Scientist: The target is Nesprin-1-like: METLQGVNHTWAHLDHLVGQLKLSLSSVLDQWTLYRGASEEINARLMEGRYSVSRLRLLTGSLEAVQLQVQSLQELQEDLEKQESSVRRFGAVTHQLLKESHPSLSDSLNNSLQDVNARWTGLLEEISERRRSSEALLQLWQRYKHLHEESCSGMRLQEDAMQRLVNSCSEEISDDEVNVWIQESS

The starting binder is: DDDDDDDDDDDAEEAIEKAIEKIDRKQKRYGAAIILLAANGDYKGAMELKREFIEAIEDVLSV

Here is the predicted structure of the unmutated complex.
């Protein structure tokens, strides 16, 4: 039997339940806002990293250029490693959203999480490989520079020996000096 | 530089926000009407409106 008190009581209970529903929806909305912000941040970082890696020139023709490339790769690797906390934060926010969202969204959110992790790991692996290659090239340039200096020193020694011979011709060269010079010059 | 996907990826956020606004508006409108009907002794009409309110909330949530 309906009464004023009965109607008011059942309405107050339903009003409270709907209030709880609104609070739950607001919580989900807050989690989506956090997810979008974290997603935008990490995707921007990954795009910047991808772009920076793609702009690095393979192989340059000088020791100085290779040194700069090695330094650039080290800086990129360090910057990307500093962003590990952002990757983990994105993972934490995404997992929280998965717990509070309708199961129909699970595939999309899991795919986004896997994509971010794969891109970040792939960038680190690519930077590491390029760094190894560039460091090997740096060692080759350093060896070339050393050999070049040895060659220049050898040419100077040969020039000095020739100058001594010329000076000896001006002072009448002995047979022994000519014989030695011919042997060294062959 | 390229942003993430466009803002259409936040359609779920917009839908939830709109649902909260619709629920709030219905809560106020139906609540006022139910209380007024009950105060005027129309308990059957108040209970019918409560049933309609539940259906309206279910519609907002789009099952």
């Amino acid at each position: 039997m309906e009464t004023l008190q009965g109607v008011n009581h059942t309405w107050a209970h339903l009003d409270h339940l709907v209030g709880q529903l609104k609070l739950s929806l607001s919580s989900v909305l807050d989690q989506w806002t956090l997810y979008r912000g974290a997603s935008e941040e990490i995707n921007a970082r990954l795009m910047e990293g991808r772009y920076s890696v793609s702009r690095l020139r393979l192989l340059t023709g000088s020791l100085e250029a290779v040194q700069l490339q090695v330094q650039s790769l080290q800086e990129l690797q360090e910057d990307l490693e500093k962003q590990e906390s952002s990757v983990r934060r994105f993972g934490a926010v995404t997992h929280q959203l998965l717990k509070e969202s309708h199961p129909s969204l699970s595939d999309s959110l899991n795919n986004s999480l896997q994509d971010v992790n794969a891109r970040w790991t792939g960038l680190l692996e690519e930077i590491s490989e390029r760094r190894r290659s560039s460091e090997a090239l740096l060692q080759l340039w350093q060896r070339y520079k050393h050999l070049h200096e040895e060659s220049c020193s050898g040419m100077r020694l040969q020039e000095d020996a020739m100058q001594r011979l010329v000076n000896s011709c001006s002072e009448e060269i002995s047979d022994d000096e000519v014989n030695v010079w011919i042997q060294e010059s062959s | 530089d390229d942003d993430d996907d466009d803002d259409d990826d936040d359609d779920a956020e917009e839908a939830i926000e709109k649902a909260i606004e619709k629920i709030d508006r219905k809560q106020k409108r139906y609540g006022a009407a139910i209380i007024l009907l009950a105060a005027n002794g129309d308990y059957k009409g108040a209970m019918e409106l409560k049933r309609e309110f539940i259906e309206a909330i279910e519609d907002v949530l789009s099952v």

All structures and binding effects here are computed, and only experiments could confirm them.

What does A38I do in the binder's first helix?

Colleague: It comes out far behind in the prediction. Binder A38 rests against target V7, and with isoleucine the complex can no longer be modelled reliably. The site may have room for a methyl group but not a branched side chain.

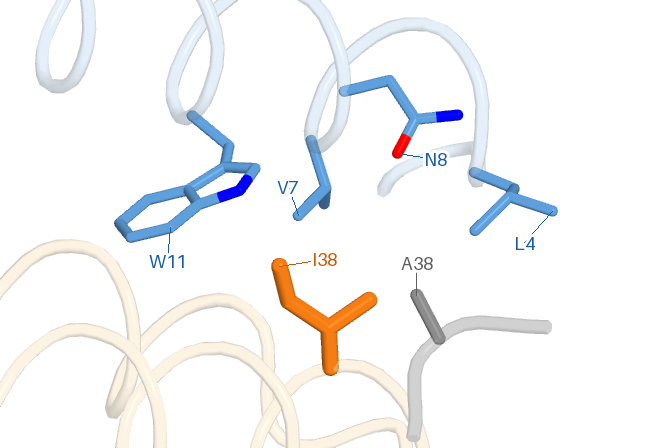
A38I with target L4, V7, N8 and W11, showing the old side chain in gray, the new in orange and target residues in blue. The close-ups each come from a single predicted structure, whose polar contacts are dashed; the text goes by what most predictions agree on, which may be fewer bonds.

Scientist: And E13I, earlier in that helix?

Colleague: The calculation favors it, so it joins the parent sequence. The glutamate touches target L29 and W32, hydrogen-bonds to T33 and forms a salt bridge with R36. Isoleucine gives up both polar links and lies against L29, W32 and R36. Covering this hydrophobic patch seems worth more than polar bonds that compete with water.

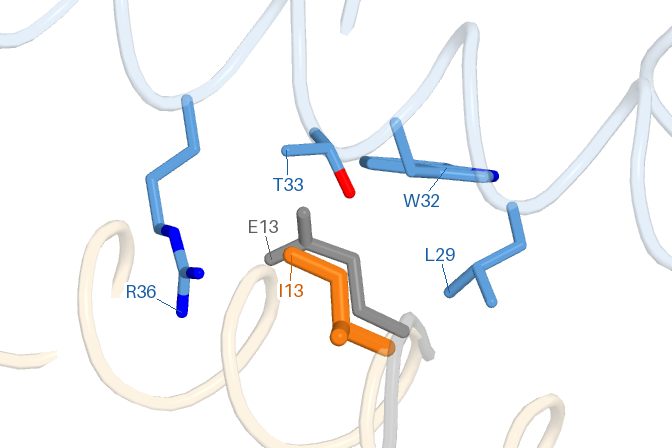
E13I with target L29, W32, T33 and R36.

Scientist: What about F53Y, in the second helix?

Colleague: It is predicted to bind far worse, and phenylalanine stays. Either ring meets target W11, L14 and V18. Elsewhere, binder Q27 loses its hydrogen bond to the backbone of target D15, while binder D9 reaches target W32. These small shifts don't readily explain so large a drop.

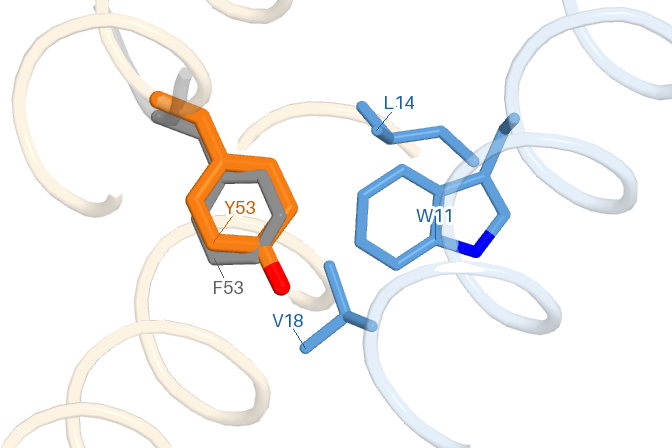
F53Y with target W11, L14 and V18.

Scientist: How does D9W fare, in the binder's acidic opening stretch?

Colleague: It is strongly disfavored by the calculation and is dropped. The aspartate sits against target Y35, whereas the variant has no dependable placement on the target. Tryptophan may be too bulky here.

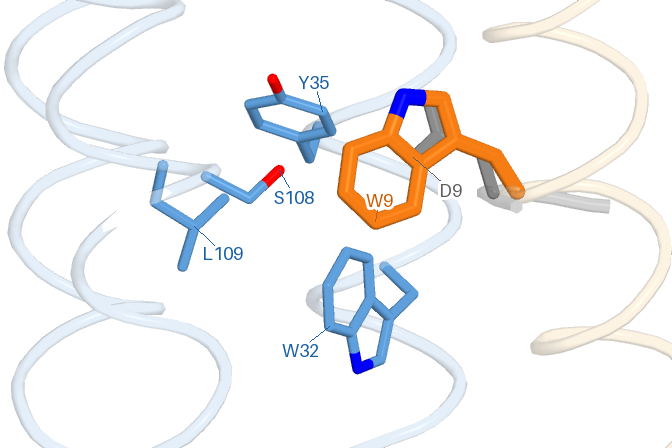
D9W with target W32, Y35, S108 and L109.

Scientist: And I16L, in the first helix?

Colleague: The prediction is essentially level, so isoleucine remains. It touches target L25, L29 and W32, while leucine touches V28 and L29, and binder D9 picks up target W32. That looks like an even trade of contacts.

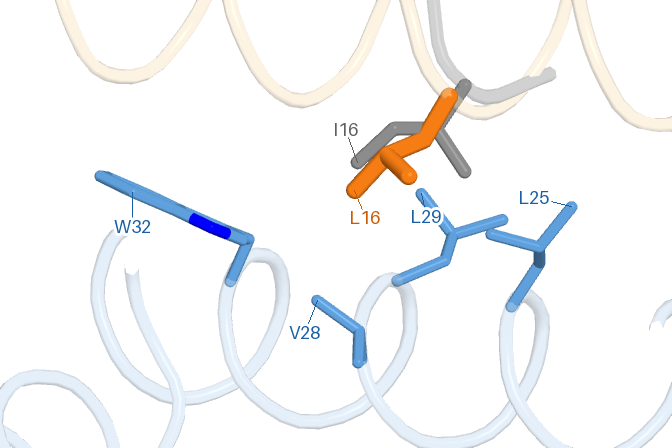
I16L with target L25, V28, L29 and W32.

Scientist: What happens with D9V/M47Y/K50M, spanning both helices?

Colleague: This variant comes out ahead in the prediction and becomes the parent sequence. Valine keeps the aspartate's contact with target Y35 and adds W32 and R36. Tyrosine keeps the methionine's contacts with target E2 and V7, adds T10, and hydrogen-bonds to the backbone of G6 and V7.

At binder position 50, lysine touches target L14 and hydrogen-bonds to T10. Methionine loses that bond but nestles among V7, T10, W11 and L14. Binder Q27 also gains packing against target K22, and binder A46 against target V7. Broader nonpolar coverage plausibly helps, though no single swap can take the credit.

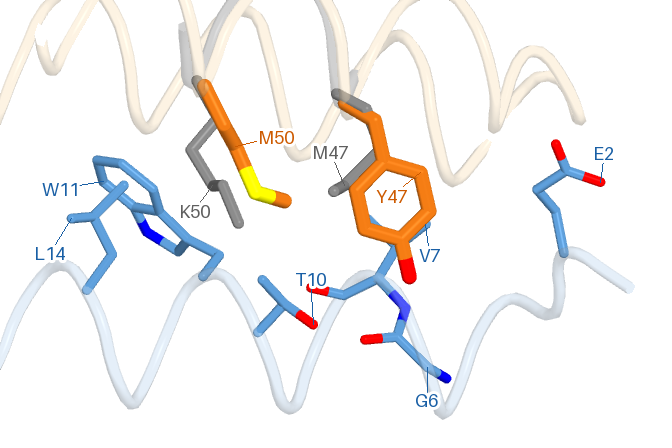
M47Y/K50M with target E2, G6, V7, T10, W11 and L14.

Scientist: What about I16L/Q27T/N40S, all in the first helix?

Colleague: Predicted binding hardly changes, and none is kept. Leucine trades target L25 for V28. Binder Q27 hydrogen-bonds to target D15 and K22 and lies against V18 and K22, while the shorter threonine meets W11 instead. Neither residue at binder position 40 holds a lasting contact. Binder D24 gains packing with target K22, and binder A46 loses target V7. The glutamine's hydrogen bonds appear replaceable, at least in this combination.

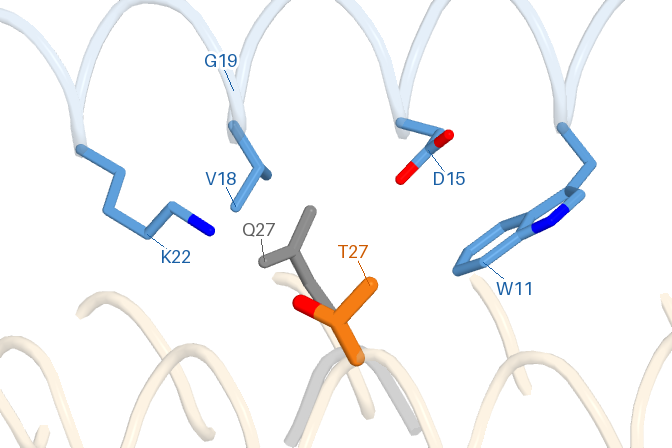
Q27T with target W11, D15, V18, G19 and K22.

Scientist: And D10N/I13D/I20L, along the same helix?

Colleague: That comes out behind in the prediction and is set aside. Asparagine replaces binder D10's salt bridge to target R36 with a backbone hydrogen bond. The new aspartate pairs with R36 and still touches target W32, but loses L29. Leucine keeps target L25 and adds K22. Binder I16 gains target V28, while binder V9 and Q27 lose packing against target R36 and K22, respectively. Returning an acid to position 13 is a likely cost, given E13I, but this variant doesn't isolate it.

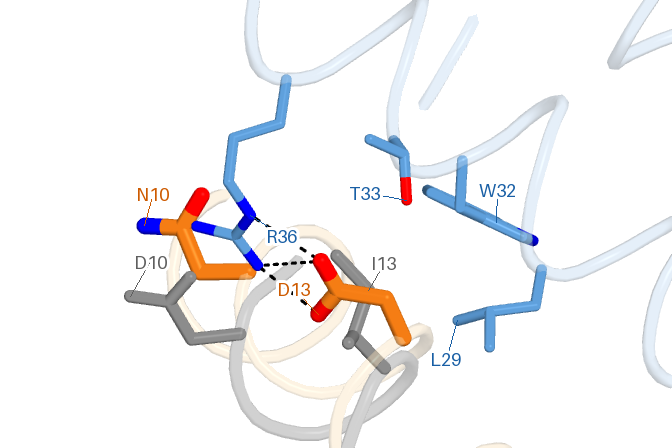
D10N/I13D with target L29, W32, T33 and R36.

Scientist: What does the charge reversal E17K do?

Colleague: It makes no real difference to the prediction, so glutamate stays. Both side chains lean from the first helix onto target L29, probably through their hydrocarbon stems, which would make the charge at the tip unimportant.

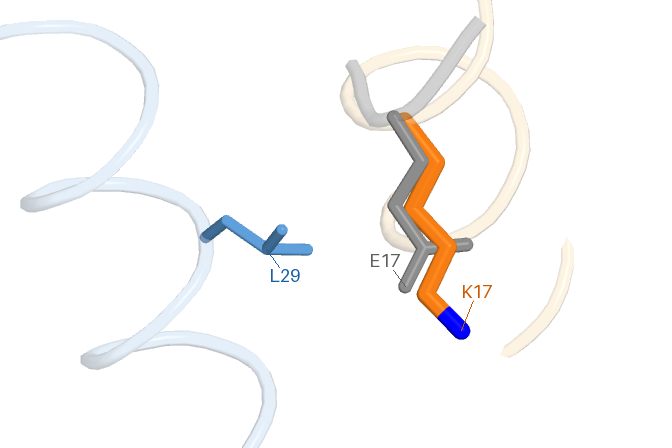
E17K with target L29.

Scientist: How does I16L do alone on this parent sequence?

Colleague: The calculation rates it about equal, and it isn't adopted. Leucine again holds target L29 and exchanges L25 for V28, one aliphatic neighbor for another.

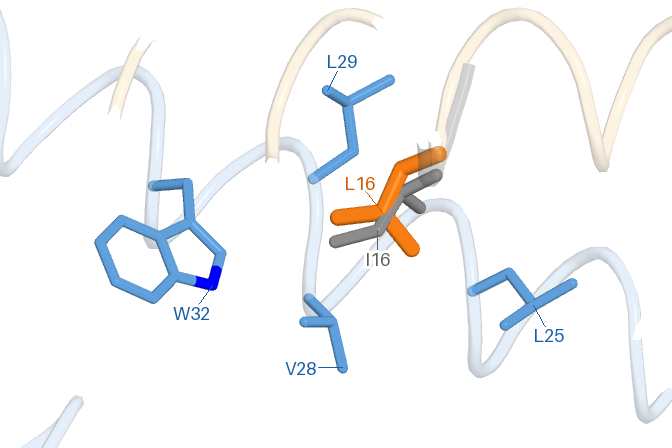
I16L with target L25, V28, L29 and W32.

Scientist: And A12I, a helical turn earlier?

Colleague: It is predicted to bind better and enters the parent sequence. Alanine and isoleucine both touch target W32, but the larger side chain presumably covers more of the indole ring. The gain comes despite binder D6 now lying near the like-charged target E40.

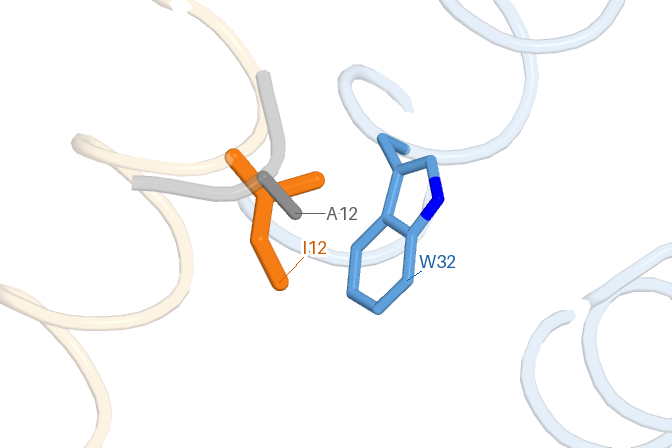
A12I with target W32.

Scientist: What about I12M/I13Q/I57N?

Colleague: It falls far behind in the prediction and is discarded. In the parent sequence, binder I12 and I13 both cover target W32, with I13 also meeting target L29 and R36. Binder I57, in the second helix, only grazes target V18 and L21. The variant yields no trustworthy complex to compare. Making two hydrophobic positions polar could weaken the interface or the binder's own fold.

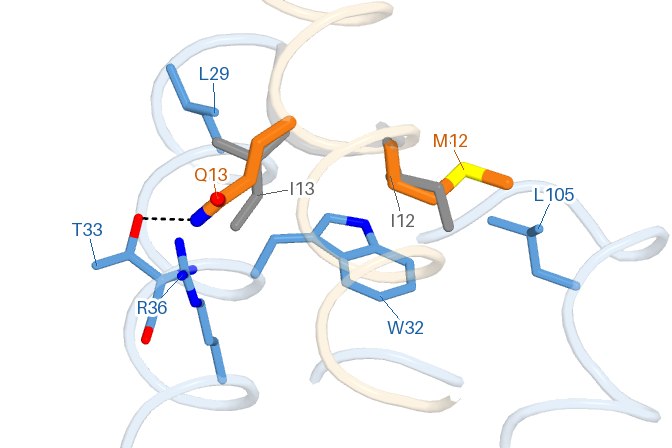
I12M/I13Q with target L29, W32, T33, R36 and L105.

Scientist: And D10L/I13E/F53W?

Colleague: The calculation heavily disfavors it, leaving the parent sequence unchanged. The swaps remove the aspartate paired with target R36, put a charge back beside L29 and W32, and enlarge the ring facing W11, L14 and V18. No convincing bound arrangement emerges, and any of these changes could contribute.

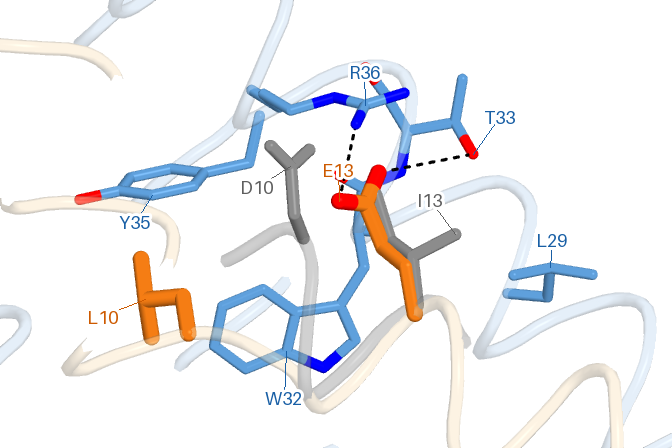
D10L/I13E with target L29, W32, T33, Y35 and R36.

Scientist: How does I16Y fare?

Colleague: It roughly ties in the prediction and isn't carried forward. Tyrosine keeps isoleucine's contacts with target L25 and L29 and adds V28, while binder I20 reaches target S26. There seems to be room for a ring, but little reward for it.

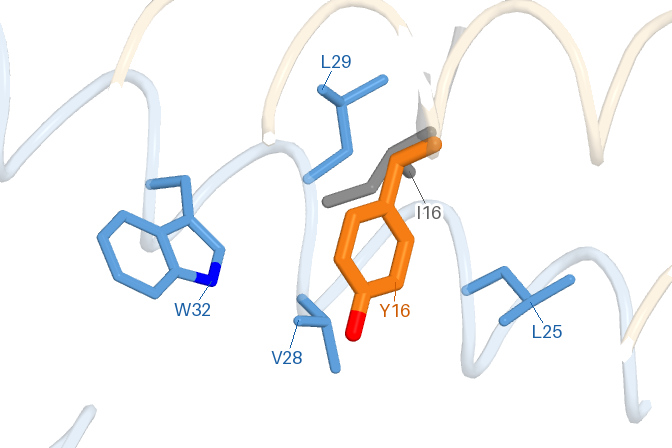
I16Y with target L25, V28, L29 and W32.

Scientist: What does F53Y do on the current parent sequence?

Colleague: This time predicted binding is about the same, and phenylalanine is retained. The ring still meets target W11, L14 and V18. Binder Q27 loses contact with target V18 and its bond to the D15 backbone, and binder A38 loses target V7. That bond disappears in both F53Y variants, so its loss alone can't explain the earlier drop. The hydroxyl's cost apparently depends on the rest of the binder.

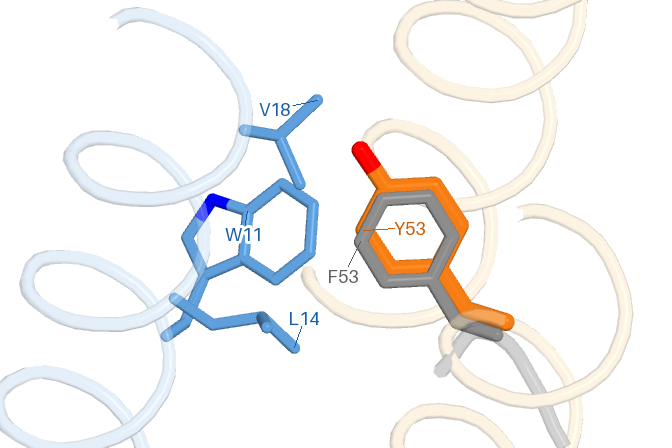
F53Y with target W11, L14 and V18.

Scientist: And E17S?

Colleague: The calculation has no clear preference, so glutamate remains. The short serine only brushes target L29, suggesting that glutamate's fuller contact there contributes little.

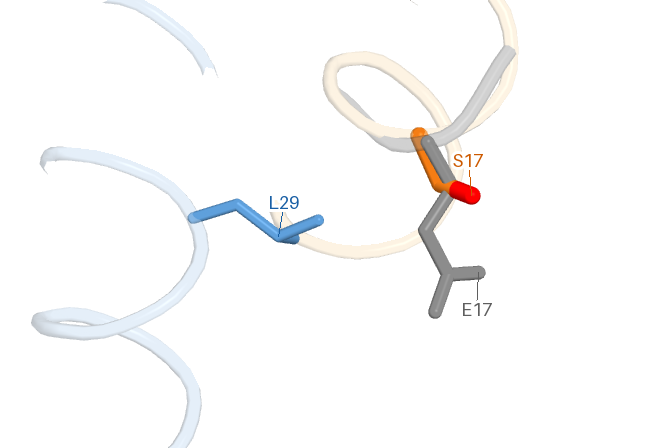
E17S with target L29.

Scientist: What about I16F/E17R/I54V?

Colleague: It comes out about even in the prediction and isn't kept. Phenylalanine adds target V28 to L25 and L29, arginine has only a glancing contact with L29, and valine preserves the second helix's contact with target L14. Binder I20 gains target S26, and binder D6 is no longer near target E40. The swaps may each be neutral or may offset one another.

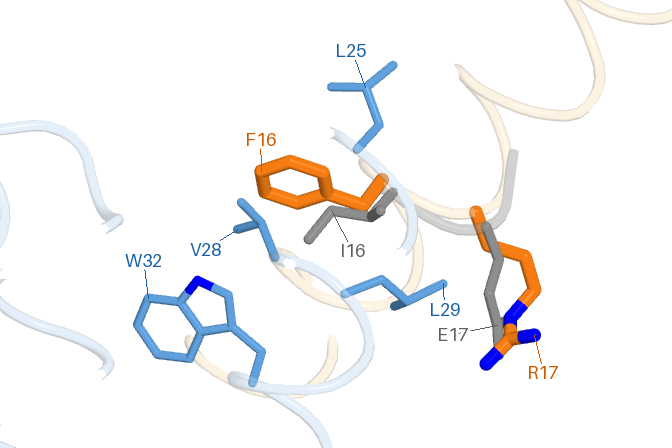
I16F/E17R with target L25, V28, L29 and W32.

Scientist: Which design is best overall?

Colleague: The one carrying D9V/A12I/E13I/M47Y/K50M. It is predicted to bind far better than the start, with a confidently modelled interface.

Its sequence is: DDDDDDDDVDDIIEAIEKAIEKIDRKQKRYGAAIILLAANGDYKGAYELMREFIEAIEDVLSV

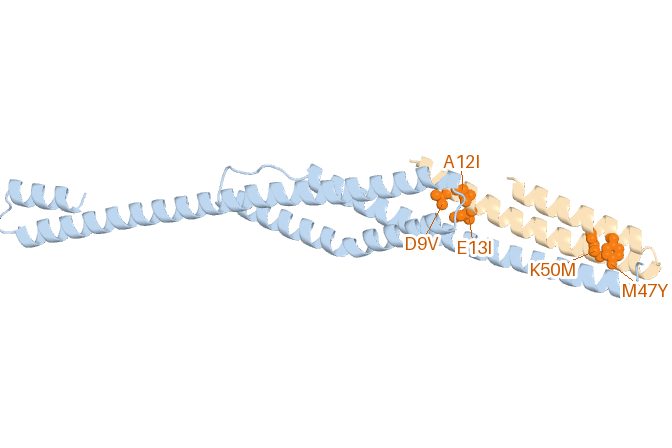
The final complex, with the target pale blue, the binder pale orange and side chains that differ from the start as orange spheres.

Scientist: So what does this target want from a binder?

Colleague: The predictions favor hydrophobic cover over two patches. Around target L29, W32, Y35 and R36, they favor isoleucine at binder positions 12 and 13, each supported by a single swap, alongside binder V9 and the salt-bridging D10. Around target V7, T10, W11 and L14, they favor a small residue at binder position 38 and phenylalanine as the safer ring at 53. Binder Y47 and M50 extend that cover, though their benefit is seen only together with V9.

Between the patches, binder D24 and Q27 make polar links to target K22, and Q27 to target D15 as well. Binder position 16 accepts aliphatic or aromatic side chains, and 17 accepts either charge or serine. The predictions argue against bulk at 38, tryptophan at 9 and acids at 13, and, less certainly, against other polar residues at 13 or 57.